The target was a DUF982 domain-containing protein from the Rhizobium/Agrobacterium group.

Target sequence: MMVVPGDWMYGLEVWLPGQAHPVDVKSTNEASALLAERWPVTFGPAFEYALATCAAVTEGQLPAEEARQALVEAAIAVGIVCTQRVQGAPAAPRL

Starting nanobody, numbered sequentially along the chain: QVQLVESGGGLVQAGDSLRLSCAASGRTYDKEDSGWFRQALGKEREFVAVINWSGDITYYTDSVKGRFTISRDNAKNTVYLQMNSLKPEDTAVYYCARFVYYYDRSTGRLNIYDYWGQGTQVTVSS

Folding the sequences together gives this model.
Amino acid sequence: MMVVPGDWMYGLEVWLPGQAHPVDVKSTNEASALLAERWPVTFGPAFEYALATCAAVTEGQLPAEEARQALVEAAIAVGIVCTQRVQGAPAAPRL
Amino acid sequence: QVQLVESGGGLVQAGDSLRLSCAASGRTYDKEDSGWFRQALGKEREFVAVINWSGDITYYTDSVKGRFTISRDNAKNTVYLQMNSLKPEDTAVYYCARFVYYYDRSTGRLNIYDYWGQGTQVTVSS
């Protein structure tokens, strides 16, 4: 059975501690890698739920949007800011 | 609608201090995370500092750690960035931002609402 990778309608910019520039996350695979490799904690219910949700999406058990939501919730739990940007927007802040 | 107004920018010399303020006007949310970002001429906007809604989590980009401090005064609905030991490379337009996350009941999706100030220029001469 083919597993559909999680592609999101709108990506996230994830502003990690210590980093001046965000990580663009556009898919479940990218979210899973970010959580596994660059997250500031490796424990906690939101973190664990986000990893499990990414796996379930990758296995075709959940819609891709669930992984996006779980990543945002994991970020909230540790104070990481996420933004949603239109690709190609000017550098000026939007109003 | 909420608007953010930054103030406190200006022209200073290397080694000086400045304190930026970000006051919200209008109705605000109870639980908003707050951040400062900056954009130097010809560069992409970069993260500077964040403080979460409860004030117990702060973090900074590495280049400003130990020099900049983000804080908030909930009574005044104002967030501050204390910038000490300023360097020419800190020259940029500084933007404050607020971040709110909510579930849209009609779609079942978690939405991100972020809103930004107009920016205040900080120029650090050598």
């Amino acid at each position: 059975m083919m597993v559909v990778p999680g592609d999101w309608m709108y990506g996230l910019e994830v502003w990690l501690p210590g980093q001046a520039h965000p990580v663009d996350v556009k898919s479940t695979n990218e979210a899973s890698a970010l959580l596994a490799e660059r997250w500031p904690v490796t424990f906690g219910p939101a973190f664990e739920y986000a990893l499990a949700t990414c796996a379930a999406v990758t296995e075709g058990q959940l819609p891709a949007e669930e992984a996006r939501q779980a990543l945002v919730e994991a970020a909230i739990a540790v104070g990481i800011v996420c933004t949603q940007r239109v690709q190609g927007a000017p550098a000026a802040p939007r109003l | 609608q909420v608007q953010l107004v930054e103030s406190g920018g200006g022209l200073v010399q290397a080694g000086d201090s400045l304190r930026l303020s970000c006051a919200a006007s209008g109705r605000t949310y109870d639980k908003e995370d707050s951040g400062w970002f900056r954009q130097a001429l010809g560069k992409e906007r970069e993260f500077v500092a964040v403080i979460n809604w409860s004030g117990d989590i702060t973090y900074y980009t590495d280049s400003v750690k130990g020099r900049f401090t983000i804080s908030r005064d909930n009574a005044k609905n104002t967030v501050y960035l204390q910038m000490n030991s300023l360097k020419p490379e800190d020259t940029a337009v500084y933007y404050c931002a607020r971040f709110v996350y909510y579930y849209d009941r009609s779609t079942g999706r978690l939405n991100i609402y972020d809103y930004w100030g107009q920016g205040t220029q900080v120029t650090v001469s050598s």

All structures and binding outcomes here came from computational prediction, and none was measured.

## Trial 1: Ile112 to Met

The first change was Ile112 to Met, in the binder's CDR3. In the starting design, which served as the reference, this isoleucine packed against Cys82 on a strand of the target.

Predicted affinity after the change stood above that of the reference. Methionine kept the contact with Cys82 and also reached the target's Leu12, Val72 and Gln84, although the binder's Arg45 lost its contact with target Pro93. The longer, unbranched side chain probably extended farther into the largely nonpolar patch between strands and helix. This design became the reference.

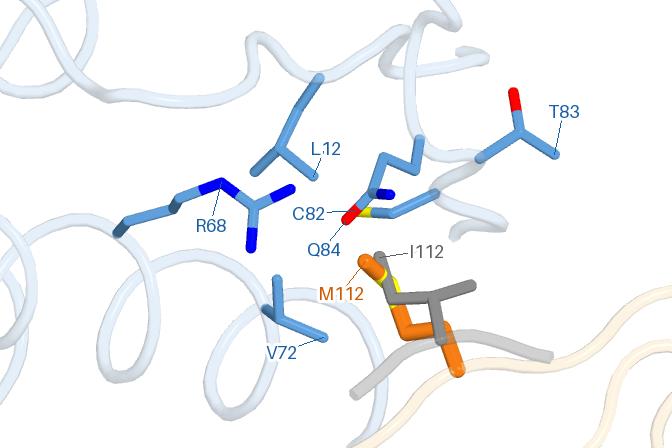
Ile112 to Met beside target Leu12, Val72, Cys82 and Gln84, with the old side chain in gray, the new one in orange and target residues in blue. Only one of the repeated predictions is pictured each time, with dashes for its possible hydrogen bonds; a bond that most other predictions lack is treated as absent in the text.

## Trial 2: Tyr101 to Met

Tyr101, also in CDR3, was changed to Met. The tyrosine lay against Val72 and Ile76 on the target's helix and hydrogen-bonded to the backbone of Cys82.

The binder carrying Met101 was predicted to underperform the reference by a wide margin. The complex could not be modelled with confidence, so no new contacts could be assigned. Methionine is hydrophobic, but a flexible chain may have been a poor substitute for a broad, rigid ring. Tyr101 was kept.

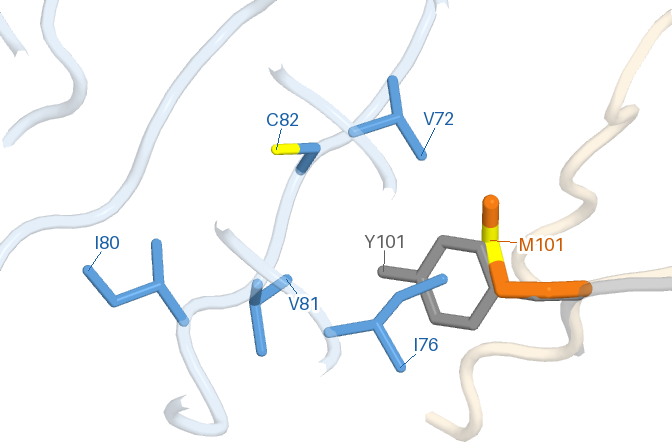
Tyr101 to Met, with target Val72, Ile76 and Cys82.

## Trial 3: Tyr59 to Phe

In CDR2, Tyr59 was changed to Phe, which removed only its hydroxyl group. The tyrosine packed against the target's Pro17, Gly79 and Ile80 and formed a hydrogen bond with the backbone of Val78.

Much weaker binding was computed for this change, and again no reliable placement of the binder emerged. Since the ring was unchanged, the result suggested that hydrogen bonding mattered here. Backbone groups at the end of a helix often need a polar partner, which phenylalanine cannot supply. The reference was unchanged.

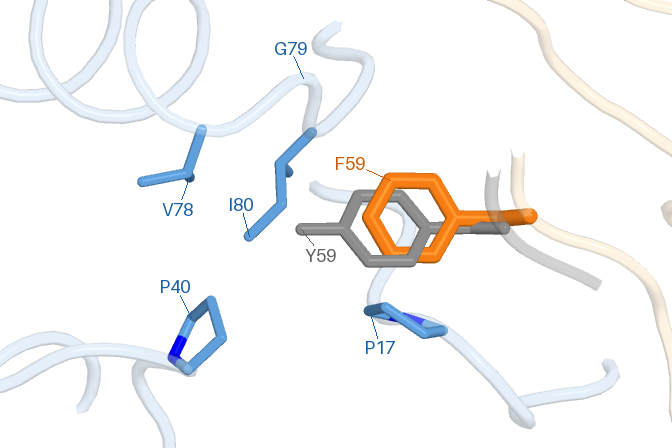
Tyr59 to Phe, with target Pro17, Val78, Gly79 and Ile80.

## Trial 4: Asp33 to Leu

Asp33, in CDR1, was changed to Leu. The aspartate had made no consistent contact with the target.

With leucine in place, modelled affinity rose above that of the reference. Leu33 packed against Gly79 and Val81 in a target loop. Elsewhere, the binder's Tyr101 gained packing on Cys82 and its Met112 on Thr83, while its Tyr59 lost touch with Ile80. A charged group is costly to bury beside a nonpolar surface, so leucine probably helped both by removing the charge and by covering Val81. The design with Leu33 and Met112 became the reference.

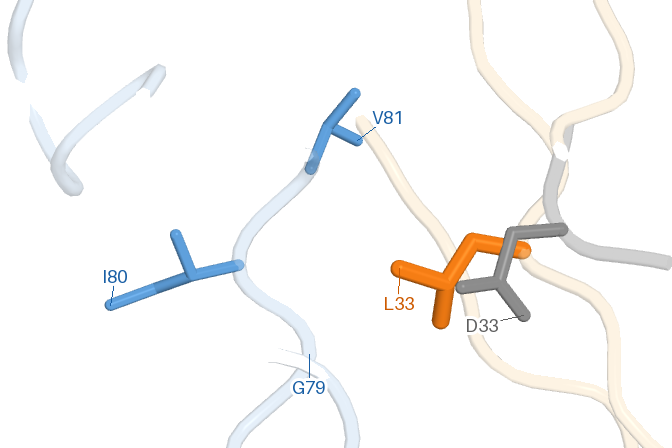
Asp33 to Leu, with target Gly79, Ile80 and Val81.

## Trial 5: Tyr101 to Lys

The binder's Tyr101 was next changed to Lys. Its ring now touched the target's Val72, Ile76 and Cys82, and its hydrogen bond to the Cys82 backbone remained.

In the prediction, the Lys101 binder underperformed the reference. Lysine formed a salt bridge with target Glu73 and still touched Ile76, but it left Val72 and Cys82. Neighbouring CDR3 contacts went too: the hydrogen bonds from Tyr103 to Glu73 and from the Leu110 backbone to Gln69, and the packing of Met112 on Leu12. The new charge pair apparently could not make up for the ring, which may also have steadied the loop. The change was dropped.

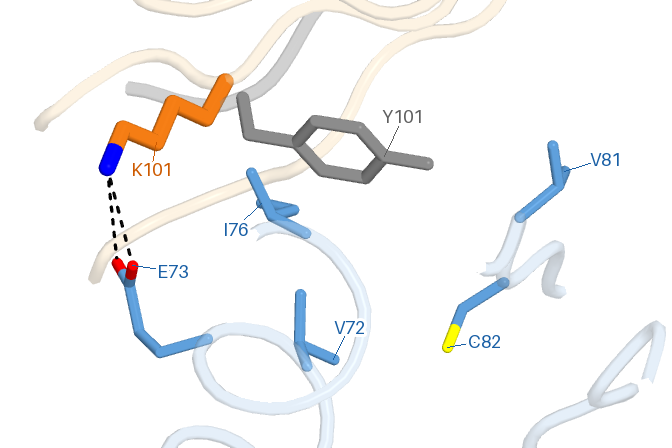
Tyr101 to Lys, with target Val72, Glu73, Ile76 and Cys82.

## Trial 6: Met112 to Leu

Met112 in CDR3 was changed to Leu. In the reference, the methionine touched the target's Leu12, Val72, Thr83 and Gln84.

The calculation gave weaker binding for Leu112. It touched only Cys82 and Thr83. The binder's Tyr101 also lost its packing on Cys82, and the hydrogen bonds of Tyr103 to Glu73 and Leu110 to Gln69 disappeared. Neither leucine nor the original isoleucine reached Leu12 or Val72, which suggested that this position needed length and flexibility as well as hydrophobicity. Met112 stayed.

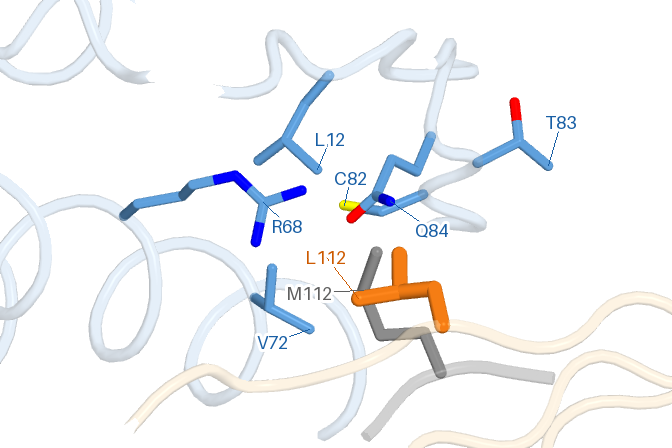
Met112 to Leu, with target Leu12, Val72, Cys82, Thr83 and Gln84.

## Trial 7: Tyr59 to Asn

Tyr59 in CDR2 was changed to Asn. At this stage the tyrosine packed against the target's Pro17, Val78 and Gly79 and hydrogen-bonded to the Val78 backbone.

Predicted affinity with Asn59 stood far above that of the reference. Asparagine stayed against Pro17 and hydrogen-bonded to the backbones of both Val78 and Gly79, while the binder's Tyr103 lost its bond to Glu73. Set beside the phenylalanine result, this suggested that the site valued a polar group more than a ring. The compact amide probably suited the exposed backbone better than tyrosine's distant hydroxyl did. The new reference carried Leu33, Asn59 and Met112.

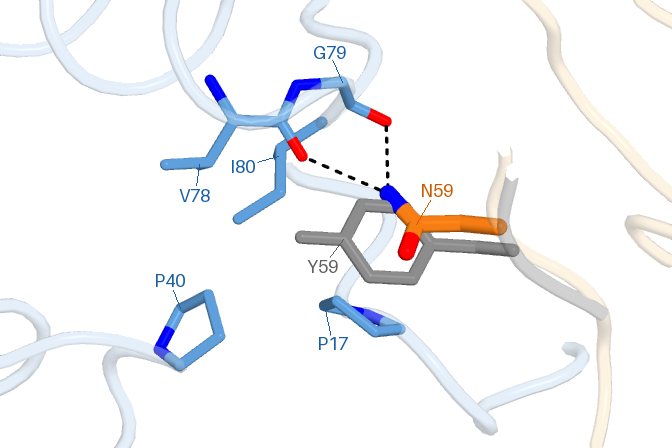
Tyr59 to Asn, with target Pro17, Val78 and Gly79.

## Trial 8: Ile57 to Leu

Ile57, nearby in CDR2, was changed to Leu. It had rested against Val78 at the end of the target's helix.

The binder with Leu57 roughly matched the reference in modelled binding. Leucine also rested against Val78, and the hydrogen bond from binder Tyr103 to target Glu73 returned. These isomers have similar size and hydrophobicity, and the contact seemed indifferent to where the chain branched. Ile57 was retained.

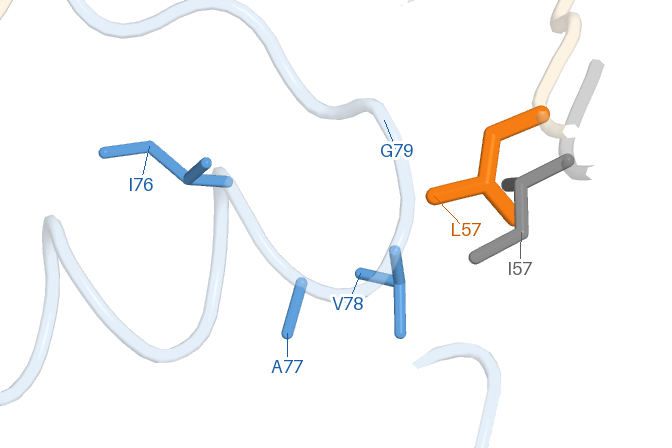
Ile57 to Leu, with target Ala77, Val78 and Gly79.

## Trial 9: Tyr103 to Leu

Tyr103 in CDR3 was changed to Leu. In the reference, it only grazed Gln69 on the target's helix.

Computed binding was essentially unaltered. Leucine made the same faint contact with Gln69. The position probably lay at the rim of the interface, where losing a ring and a hydroxyl cost little. The reference kept its tyrosine.

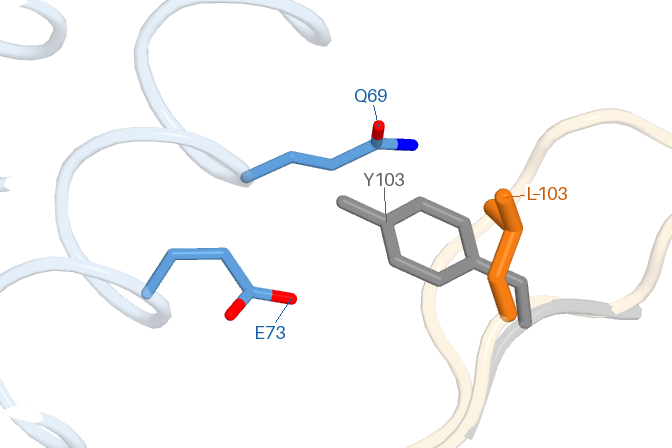
Tyr103 to Leu, with target Gln69 and Glu73.

## Trial 10: Ile57 to Tyr

The binder's Ile57, which packed against target Val78, was changed to Tyr.

Affinity after this change was predicted to fall far below that of the reference. Tyrosine packed against Val78 and Gly79 and hydrogen-bonded to the Val78 backbone. The binder's Tyr103 regained its bond to Glu73, while its Tyr101 lost packing on Cys82. These contacts did not explain so large a drop. Since leucine was tolerated, one possibility was that the bulky ring crowded the stretch of backbone already engaged by Asn59. The change was discarded.

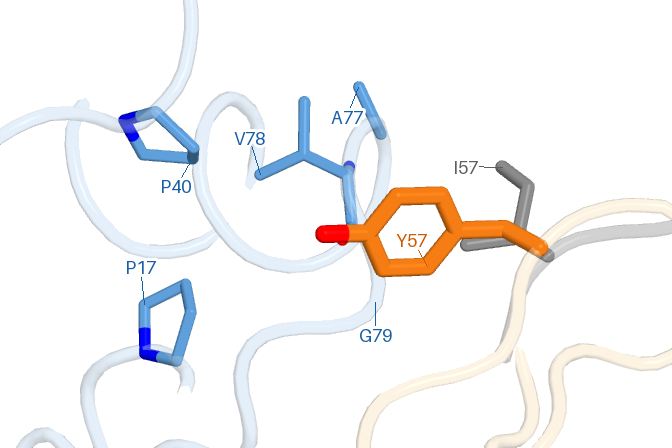
Ile57 to Tyr, with target Pro17, Val78 and Gly79.

## Trial 11: Tyr103 to Ile

Tyr103, the CDR3 residue that brushed target Gln69, was changed to Ile.

This binder was predicted to perform about as well as the reference. Isoleucine made only glancing contact with the target's Gln69 and Glu73. As with leucine, little surface seemed to be buried, so side-chain shape probably counted for little. The reference stood.

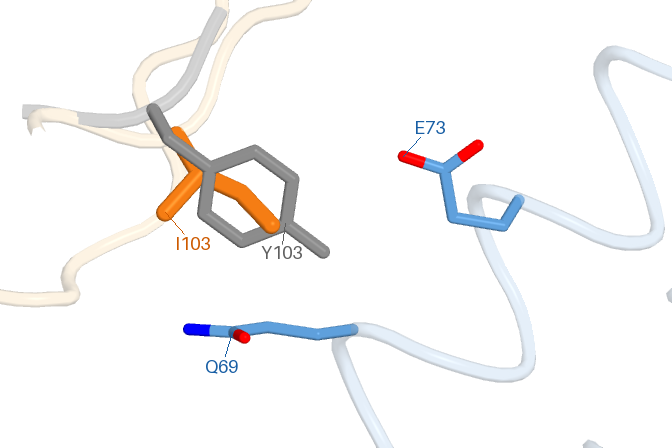
Tyr103 to Ile, with target Gln69 and Glu73.

## Trial 12: Arg109 to His

Arg109 in CDR3 was changed to His. The arginine formed a salt bridge with Glu65 on the target's helix.

Binding was computed to be about the same with His109. The shorter, mostly neutral histidine lost the salt bridge and scarcely reached Glu65 and Gln69. Salt bridges exposed to water often add little, because both charges are well solvated when apart, and that may have applied here. Arg109 remained.

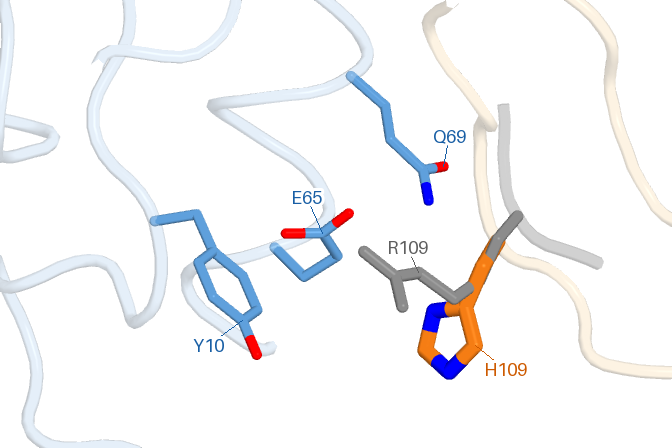
Arg109 to His, with target Glu65 and Gln69.

## Trial 13: Tyr101 to Phe

The binder's Tyr101 was changed to Phe. The tyrosine packed against target Val72, Ile76 and Cys82 and hydrogen-bonded to the Cys82 backbone.

Modelled affinity with Phe101 stood about level with that of the reference. The ring still covered Val72 and Ile76, though the contacts with Cys82 were gone. Elsewhere, binder Thr61 gained packing on Ala20, and Tyr103 bonded to Glu73. Together with the methionine and lysine results, this pointed to the aromatic ring as the important feature. The same loss of a hydroxyl had been very costly in the prediction at position 59, so the value of that group depended on its site. Tyr101 was kept.

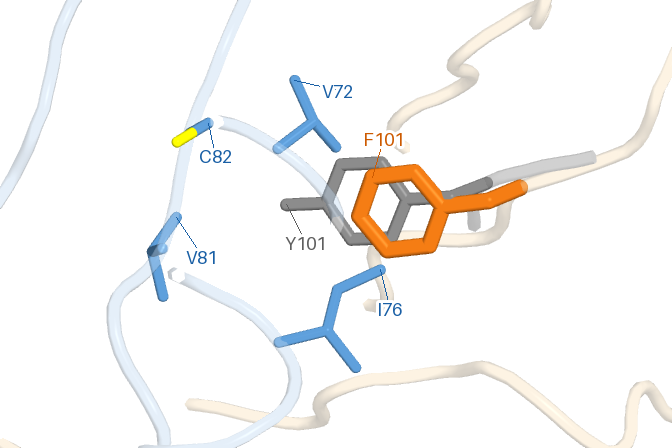
Tyr101 to Phe, with target Val72, Ile76 and Cys82.

## Trial 14: Arg109 to Ser

The binder's Arg109, paired with target Glu65, was changed to Ser.

The Ser109 binder about equalled the reference in predicted binding. Serine made only a slight contact with Gln69 and none with Glu65. That even a small, uncharged residue sufficed strengthened the inference that the salt bridge contributed little. The change was not carried forward.

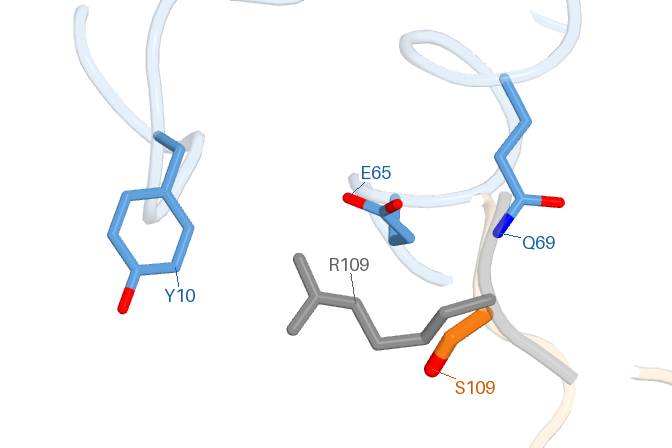
Arg109 to Ser, with target Glu65 and Gln69.

## Trial 15: Leu110 to Phe

Leu110 in CDR3 was changed to Phe. The leucine packed against the target's Gln69 and Val72, and its backbone hydrogen-bonded to Gln69.

The computation showed little difference in binding. Phenylalanine packed against the same residues, but the hydrogen bond was absent. This face of the helix apparently had room for either hydrophobic side chain, and the larger one brought no net gain. Leu110 stayed.

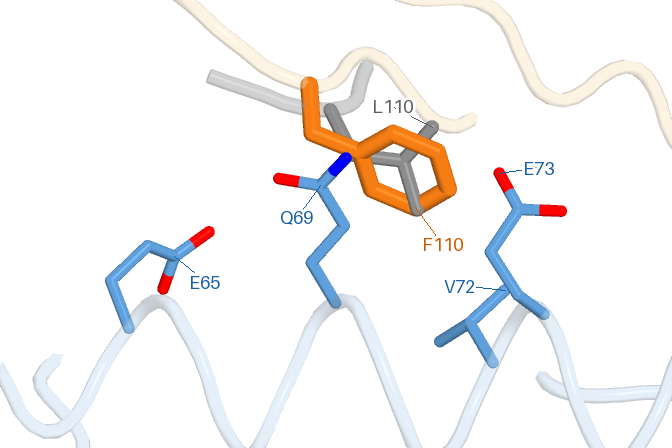
Leu110 to Phe, with target Gln69 and Val72.

## Trial 16: Phe99 to Leu

Phe99 in CDR3 was changed to Leu. Its ring lay across the target's Val81 and Thr83.

Predicted affinity with Leu99 stood below that of the reference. Leucine touched Val81 but no longer Thr83, and the binder's Tyr101 lost its packing on Cys82. The smaller side chain probably could not span this surface or support the neighbouring ring as well. Phe99 was retained.

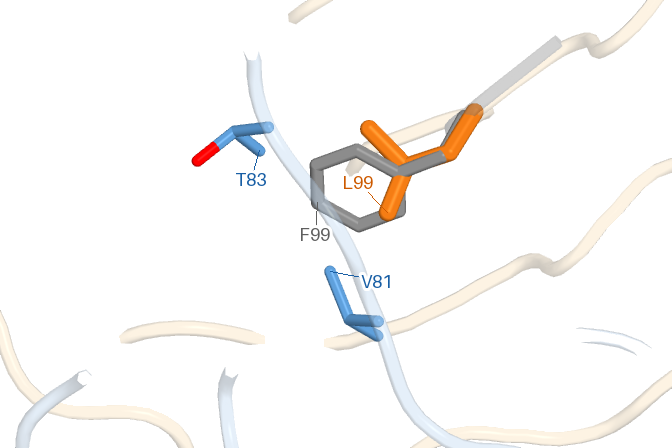
Phe99 to Leu, with target Val81 and Thr83.

## The final design

The best design was the one from trial 7. It carried Asp33 to Leu, Tyr59 to Asn and Ile112 to Met, and it was predicted to bind far better than the starting nanobody, with a confidently modelled interface.

Final sequence: QVQLVESGGGLVQAGDSLRLSCAASGRTYDKELSGWFRQALGKEREFVAVINWSGDITNYTDSVKGRFTISRDNAKNTVYLQMNSLKPEDTAVYYCARFVYYYDRSTGRLNMYDYWGQGTQVTVSS

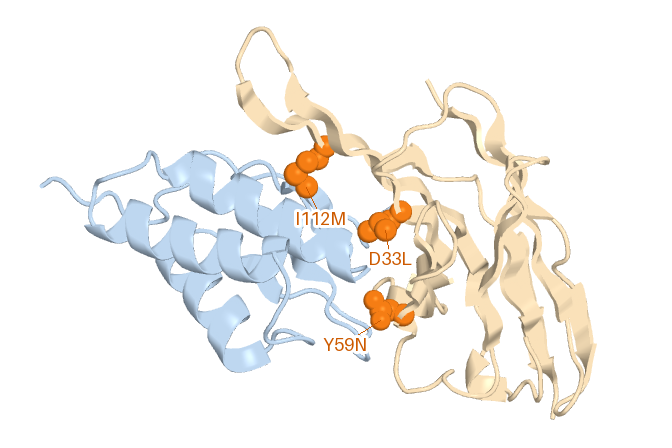
The whole final complex, with the target in pale blue, the binder in pale orange and the side chains that differ from the start as orange spheres.

## What the predictions favored

The predictions favored hydrophobic cover over the target's Val72, Ile76 and the stretch from Gly79 to Thr83. On the binder, that meant leucine at 33 against Val81, phenylalanine at 99 across Val81 and Thr83, an aromatic ring at 101 on the helix, and methionine at 112 reaching to Leu12 and Val72. The target backbone at Val78 and Gly79 was best met by a compact hydrogen-bonding residue, asparagine at 59, with a medium aliphatic side chain beside it at 57.

The binder's framework also contributed contacts, though no trial changed it. Phe37 and Phe47 packed on target Trp15, and Phe47 and residues 60 to 62 hydrogen-bonded to the loop backbone at Gly18 and Ala20. Binder positions 103, 109 and 110 tolerated the changes tried, without predicted gain.

The predictions argued against aspartate at binder position 33, tyrosine at 57, phenylalanine at 59, leucine at 99, flexible chains in place of the ring at 101, and shorter, branched side chains at 112. They also gave no reason to trade nonpolar packing for a salt bridge to the glutamates of the target's helix.